Researcher: What surface does this nanobody cover on its target, an HPt (histidine-containing phosphotransfer) domain-containing protein from Oligoflexales?

The target is MSVAVRKEQFEDHPILDAAKLQSIKDLADGDDEFFSELTDLFFERAPLLLGEMQSSLSEADAGKFERSSHALKGTSGNLGAMKMMKICEELETMGRNNSLDGAQDLLDELQQIYPLTEKELKDHWL

The starting binder is QVQLQESGGGLVQAGGSLRLSCAASGSTSDIFSMGWYRQAPGKQREFVAISVEGLTRYAGSVKGRFTISRDNAKNTVYLQMNSLEPEDTAVYYCNVEVNLRQYWGQGTQVTVSA

Modelled complex:
């Protein structure tokens, strides 16, 4: 259950940062189509990056794991997906340090958080 | 900390063109958005154009005449302004978001004479 203790370190982070999302929604004079295009980019890219993170982890390719974790961290942070961003930050550090013990359990958690993030965006922001 | 350096403003006749530049320096890792706003005398600052993750948007009054572009290697955003009208006269401000913080340039004056 050491992995369960690590999962608890992210429970205090919201799935979405409402203030950040409102600032994005206000861009371009509040153009709702622009906001939806930005979220569509995230919905397109996050599953691809999660797949790259999974394949790189399965191959024990720490460099590729670090780079894909970094990319998803950036994309998540840009939309205020704080819980995903914080998990990706930890996974990026594991890849950078070439220390992948426990990374699969965190990636599994990230895979569970992504659909919750997508649903929250679609139900409350789109 | 982020510093913004705007350039390219000036005086031009109606129908003319200008190209604005804004270079960001300092803590510029992970720039989210780069854009342009303008403020005419006695008016509130208004949106002109923005670039976010390769997507662009324009205020309706400038669509088809203005083009925003970015050079991410130089952390620089440009505004190509064509078919300028006297109503485009304003101080133009560069706006950049990095790490959830907004930064504004000092502004560059664009004056379009009839």

Modeller: It covers a hydrophobic, largely helical patch, including target I24, L27, F34, L38 and L41, bordered by K20, N78 and the acidic D29, D31 and E37. Numbering runs sequentially along each chain, with no antibody scheme. All structures and effects here are computational predictions assessed at the interface, not measurements.

Researcher: Taking the best binder so far as the parent each time, what about E to Q at position 53 with R to D at position 57, both in CDR2?

Modeller: This mutant comes out ahead in the prediction and becomes the parent. Binder Q53 rests against target N78, where glutamate made a hydrogen bond. Binder D57 still meets target A28 and F34, but trades salt bridges with D31 and E37 for a like charge near D31. That looks costly, so the contacts don't explain the gain.

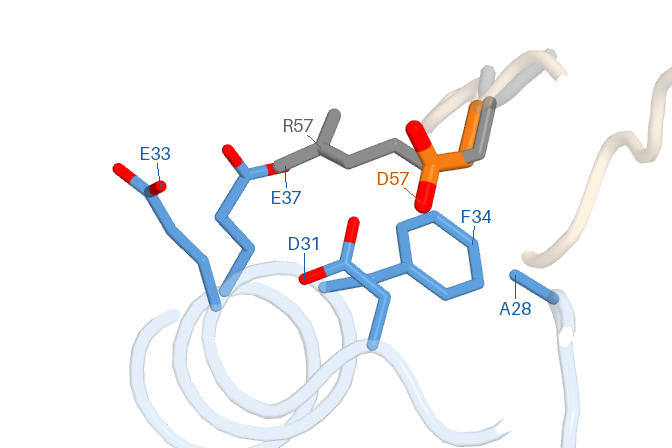
R to D at position 57 near target D31 and E37, with the old side chain gray, the new one orange and target residues blue. In every panel, a dashed line is a polar contact in that particular model; the text follows the consensus of the predictions, so the two can differ.

Researcher: And S to Y at position 33, in CDR1, with D to R at position 57?

Modeller: Predicted affinity increases, and both replacements carry forward. Binder Y33 reaches target L27, where serine had no steady contact, and R57 regains its salt bridges. Binder D30 now hydrogen-bonds to target H70, while binder L100 moves from target K20 to G77 and M85. Either replacement could be responsible.

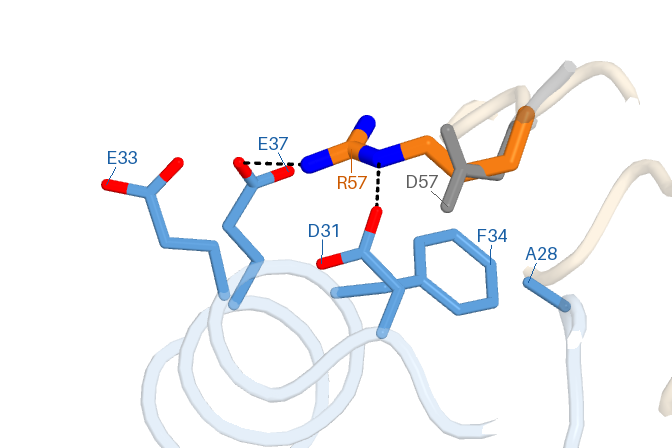
D to R at position 57, with target D31, F34 and E37.

Researcher: What about D to S at position 30, in CDR1, with R to V at position 57?

Modeller: Predicted affinity is lower, so the parent stays. Serine only grazes target H70, losing the hydrogen bond. Valine keeps target A28 and F34 but cannot form salt bridges, and binder I50 loses target F34. Both polar losses may matter.

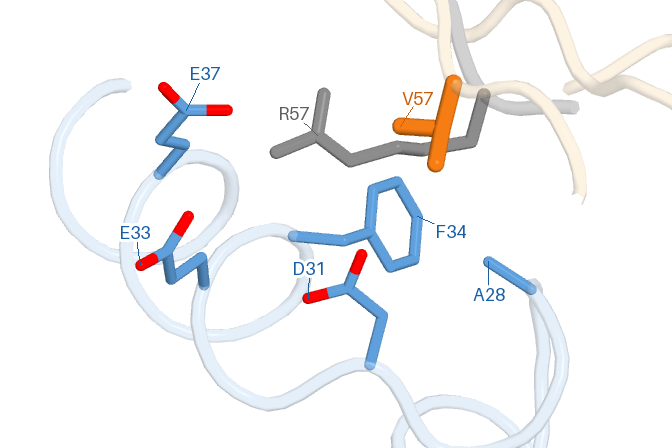
R to V at position 57, with target A28, D31, F34 and E37.

Researcher: How does F to H at position 32, in CDR1, fare with L to A at position 100, in CDR3?

Modeller: The pair is computed to be unfavorable. Histidine retains phenylalanine's partners, target I24 and N78, but is more polar. Alanine gives up target G77 and M85 and merely brushes K20. Reduced hydrophobic contact at either site could explain it.

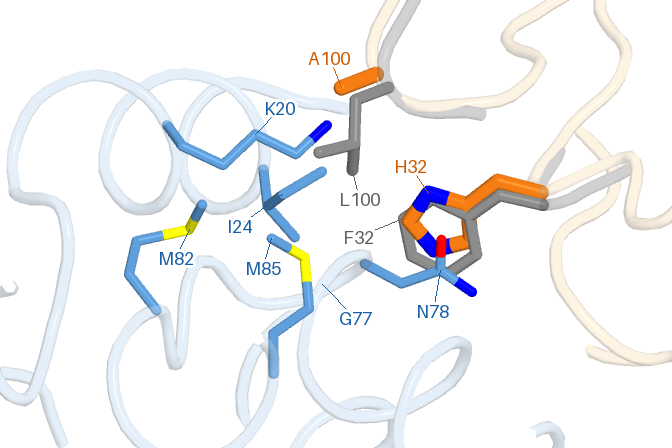
F to H at position 32 and L to A at position 100, with target I24, G77, N78 and M85.

Researcher: Take D to E at position 30 with F to N at position 32.

Modeller: That mutant comes out behind in the prediction. The longer glutamate loses the hydrogen bond to target H70, only skimming it and K73. Asparagine hydrogen-bonds to target N78 but abandons I24, and binder Q53 bonds to target R45. The new bonds apparently don't cover the losses.

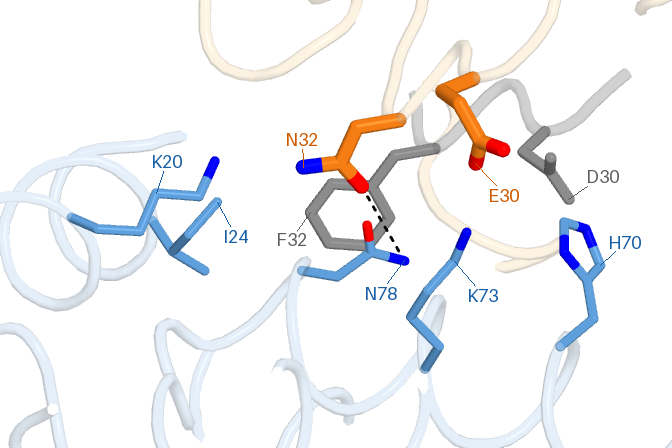
F to N at position 32 and D to E at position 30, with target I24, H70 and N78.

Researcher: And R to V at position 57 with L to N at position 100?

Modeller: Predicted affinity decreases. Valine again forfeits the salt bridges, and binder I50 loses target F34. Asparagine exchanges target G77 and M85 for a hydrogen bond to K20. Both valine mutants suggest arginine is useful, though neither isolates it.

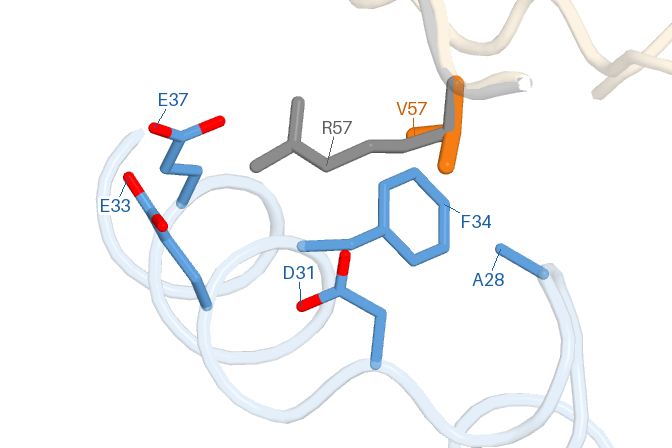
R to V at position 57, beside target D31 and E37.

Researcher: What does V to A at position 52, in CDR2, do alone?

Modeller: It is predicted to stabilize the complex and joins the parent. Valine lay against target F34 and L38, which alanine hardly reaches. However, binder F32 gains target L38, and binder D30 adds contact with target H70. The smaller side chain may let its neighbours settle closer.

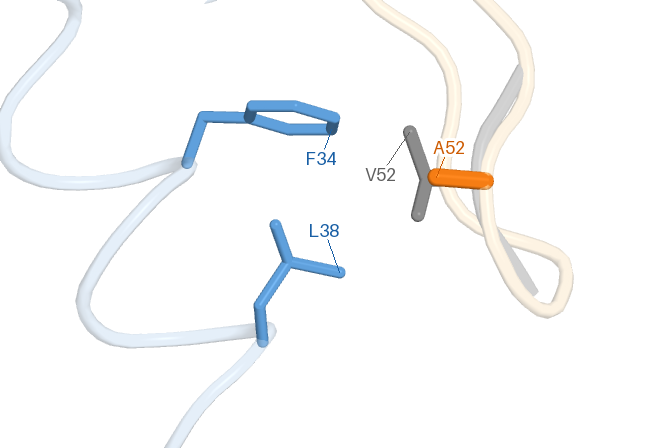
V to A at position 52, with target F34 and L38.

Researcher: What about Y to E at position 33?

Modeller: Predicted affinity is far lower. Glutamate still touches target L27, but a charge probably suits that hydrophobic side chain much less than a ring does. The binder's E97 salt bridge to target K20 goes, as does its R57 contact with target A28, while new hydrogen bonds form at target A28 and D29.

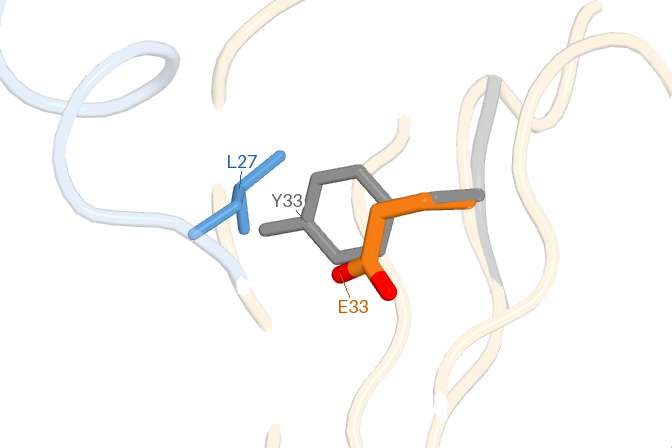
Y to E at position 33, with target L27.

Researcher: And F to I at position 32 with Y to N at position 33?

Modeller: This mutant comes out far behind in the prediction. Isoleucine keeps target N78 but loses I24 and L38, while asparagine offers target L27 a smaller, polar surface. Binder D30 also lets go of target H70. Removing either ring could be the cause.

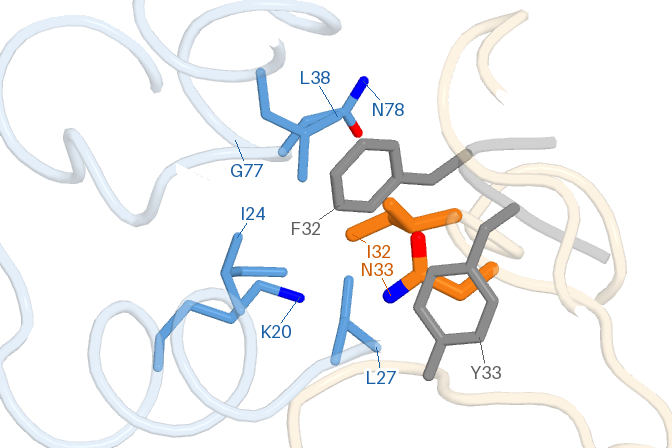
F to I at position 32 and Y to N at position 33, with target I24, L27, L38 and N78.

Researcher: How about A to D at position 52?

Modeller: It is predicted to destabilize the complex severely. Aspartate reaches further than alanine, meeting target L38 and hydrogen-bonding to N78, but the pose shifts. Binder F32 loses target I24 and L38, and binder D30 its bond to target H70. This spot seems to accommodate extra size and charge poorly.

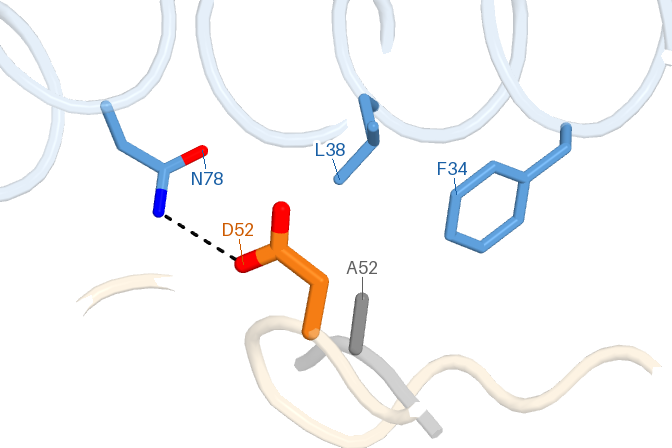
A to D at position 52, with target F34, L38 and N78.

Researcher: What happens with F to V at position 32?

Modeller: Predicted affinity decreases sharply. Phenylalanine spanned target I24, L38 and N78, whereas valine only grazes K20, I24 and N78. Binder D30 loses target H70 too. This lone replacement suggests that hydrophobicity is insufficient without the ring's reach.

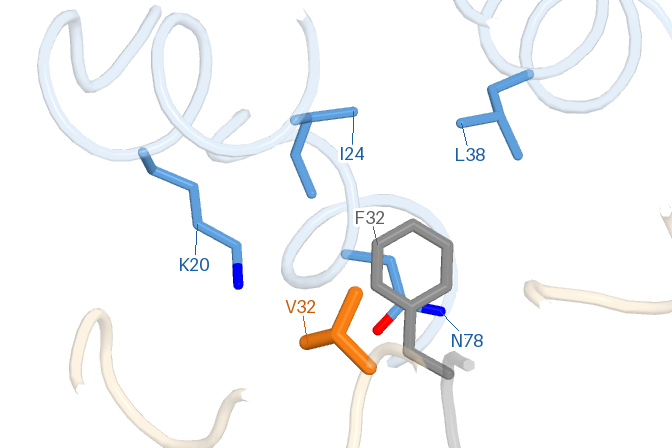
F to V at position 32, with target I24, L38 and N78.

Researcher: And L to Q at position 100?

Modeller: Predicted affinity is essentially unchanged, and the parent keeps leucine. Glutamine holds target G77 but loses M85, suggesting that the methionine contact adds little and a polar side chain is acceptable.

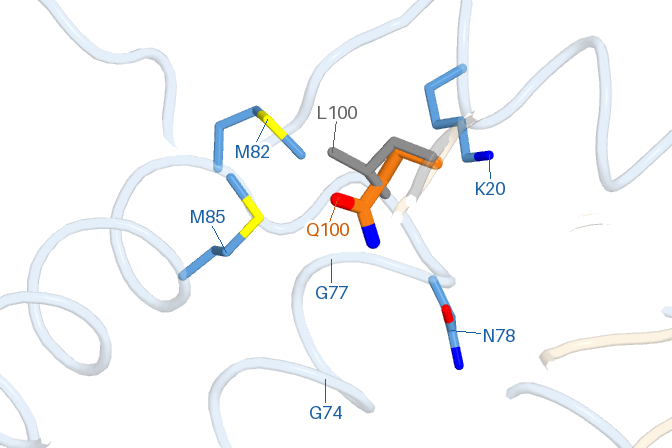
L to Q at position 100, with target G77 and M85.

Researcher: Consider Y to E at position 33 with L to A at position 55, in CDR2.

Modeller: Together they are computed to be strongly unfavorable. Glutamate stays on target L27. Alanine keeps leucine's contacts with target F34 and E37 but loses L38 and L41, and binder L100 leaves target G77 and M85. The glutamate alone is already very costly, so alanine's share is unclear.

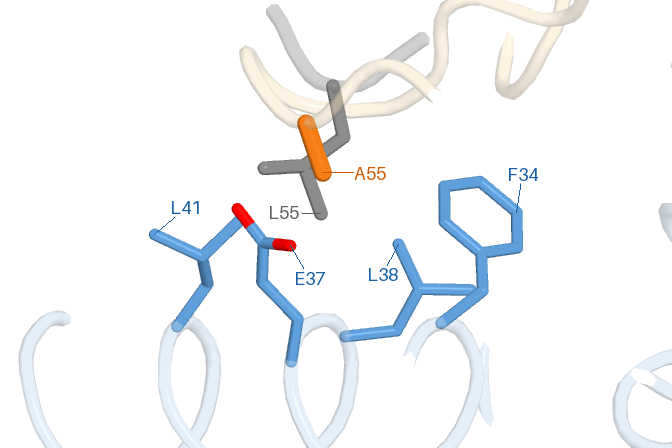
L to A at position 55, with target F34, E37, L38 and L41.

Researcher: What about I to P at position 50, in CDR2, with L to N at position 55?

Modeller: The mutant falls far behind in the prediction. Its placement is too uncertain to assign new contacts. In the parent, I50 covers target L27 and F34, and L55 covers target F34, E37, L38 and L41. Proline could distort the backbone, and asparagine could suit that mostly hydrophobic surface poorly.

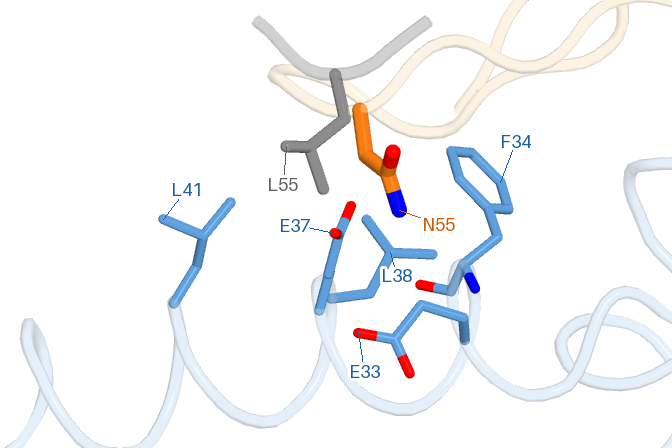
L to N at position 55, laid onto the parent's pose, with target F34, L38 and L41.

Researcher: And R to Y at position 57 with L to F at position 100?

Modeller: Predicted affinity is lower. Tyrosine replaces the salt bridges with hydrogen bonds to target D31 and E33, while phenylalanine adds target K20 to G77 and M85. Binder I50 loses target L27, and binder L55 loses target F34. Those losses may outweigh the added contacts.

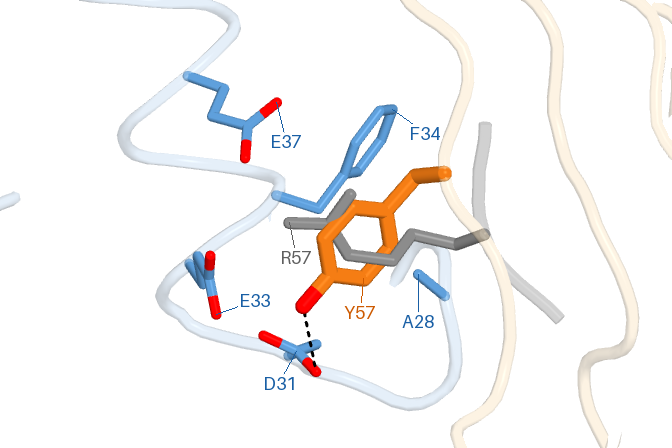
R to Y at position 57, with target D31, E33, F34 and E37.

Researcher: What does I to P at position 50 do by itself?

Modeller: It is computed to be highly unfavorable, even with L55 intact. Proline keeps target L27 but swaps F34 for A28, and binder F32 loses target L38. Its rigid ring and missing backbone hydrogen may disturb the strand leading into the loop.

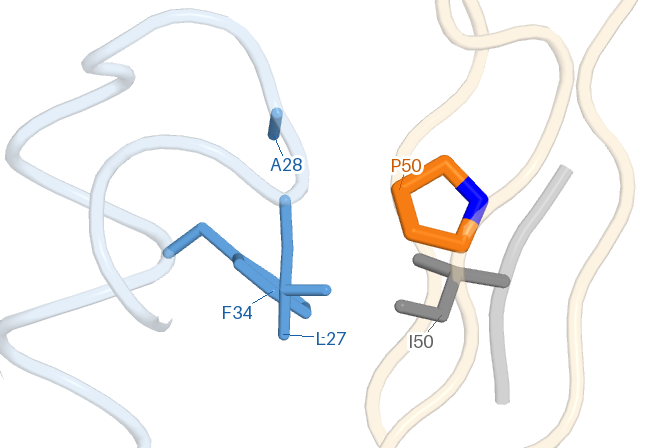
I to P at position 50, with target L27, A28 and F34.

Researcher: And D to Q at position 30 with R to H at position 57?

Modeller: Predicted affinity decreases. Glutamine leaves target H70 and only brushes G74. Histidine touches target F34 and hydrogen-bonds to D31, but, being shorter and mostly neutral, lacks arginine's salt bridges. Binder L55 also loses target F34. Either replacement may contribute.

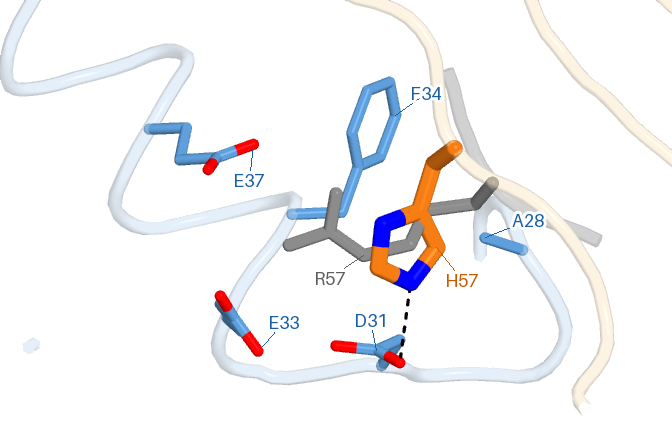
R to H at position 57, with target D31, F34 and E37.

Researcher: Which design is best overall?

Modeller: The one combining S to Y at position 33, V to A at position 52 and E to Q at position 53. It comes out far ahead of the start in the prediction, with a confidently modelled interface.

Its sequence is QVQLQESGGGLVQAGGSLRLSCAASGSTSDIFYMGWYRQAPGKQREFVAISAQGLTRYAGSVKGRFTISRDNAKNTVYLQMNSLEPEDTAVYYCNVEVNLRQYWGQGTQVTVSA

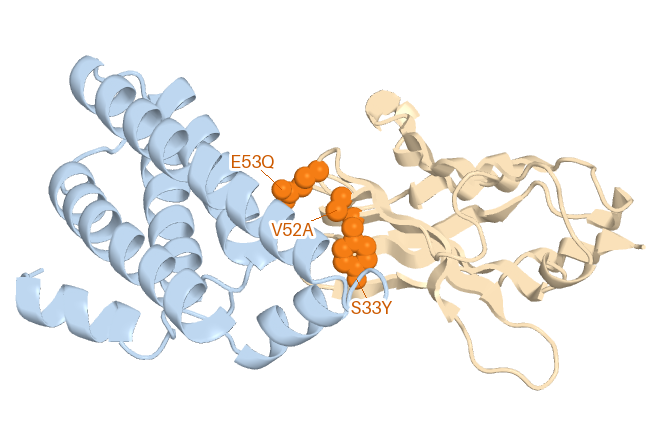
The final complex, with the target pale blue, the binder pale orange and side chains differing from the start as orange spheres.

Researcher: So what does this target want from a binder?

Modeller: The predictions favor aromatic rings at binder positions 32 and 33, covering target I24, L38, N78 and L27, with isoleucine at 50 against target L27 and F34, and a small alanine at 52. Binder L55 on the hydrophobic helix, R57 at target D31 and E37, and D30 at target H70 also appear useful, though they change only in pairs. Binder F47 on target A28 and D29, and E97 at target K20, contribute contacts but are untested. Position 100 accepts leucine or glutamine. The predictions argue against shrinking F32, placing acids at 33 or 52, putting proline at 50, and trading hydrophobic coverage for extra hydrogen bonds.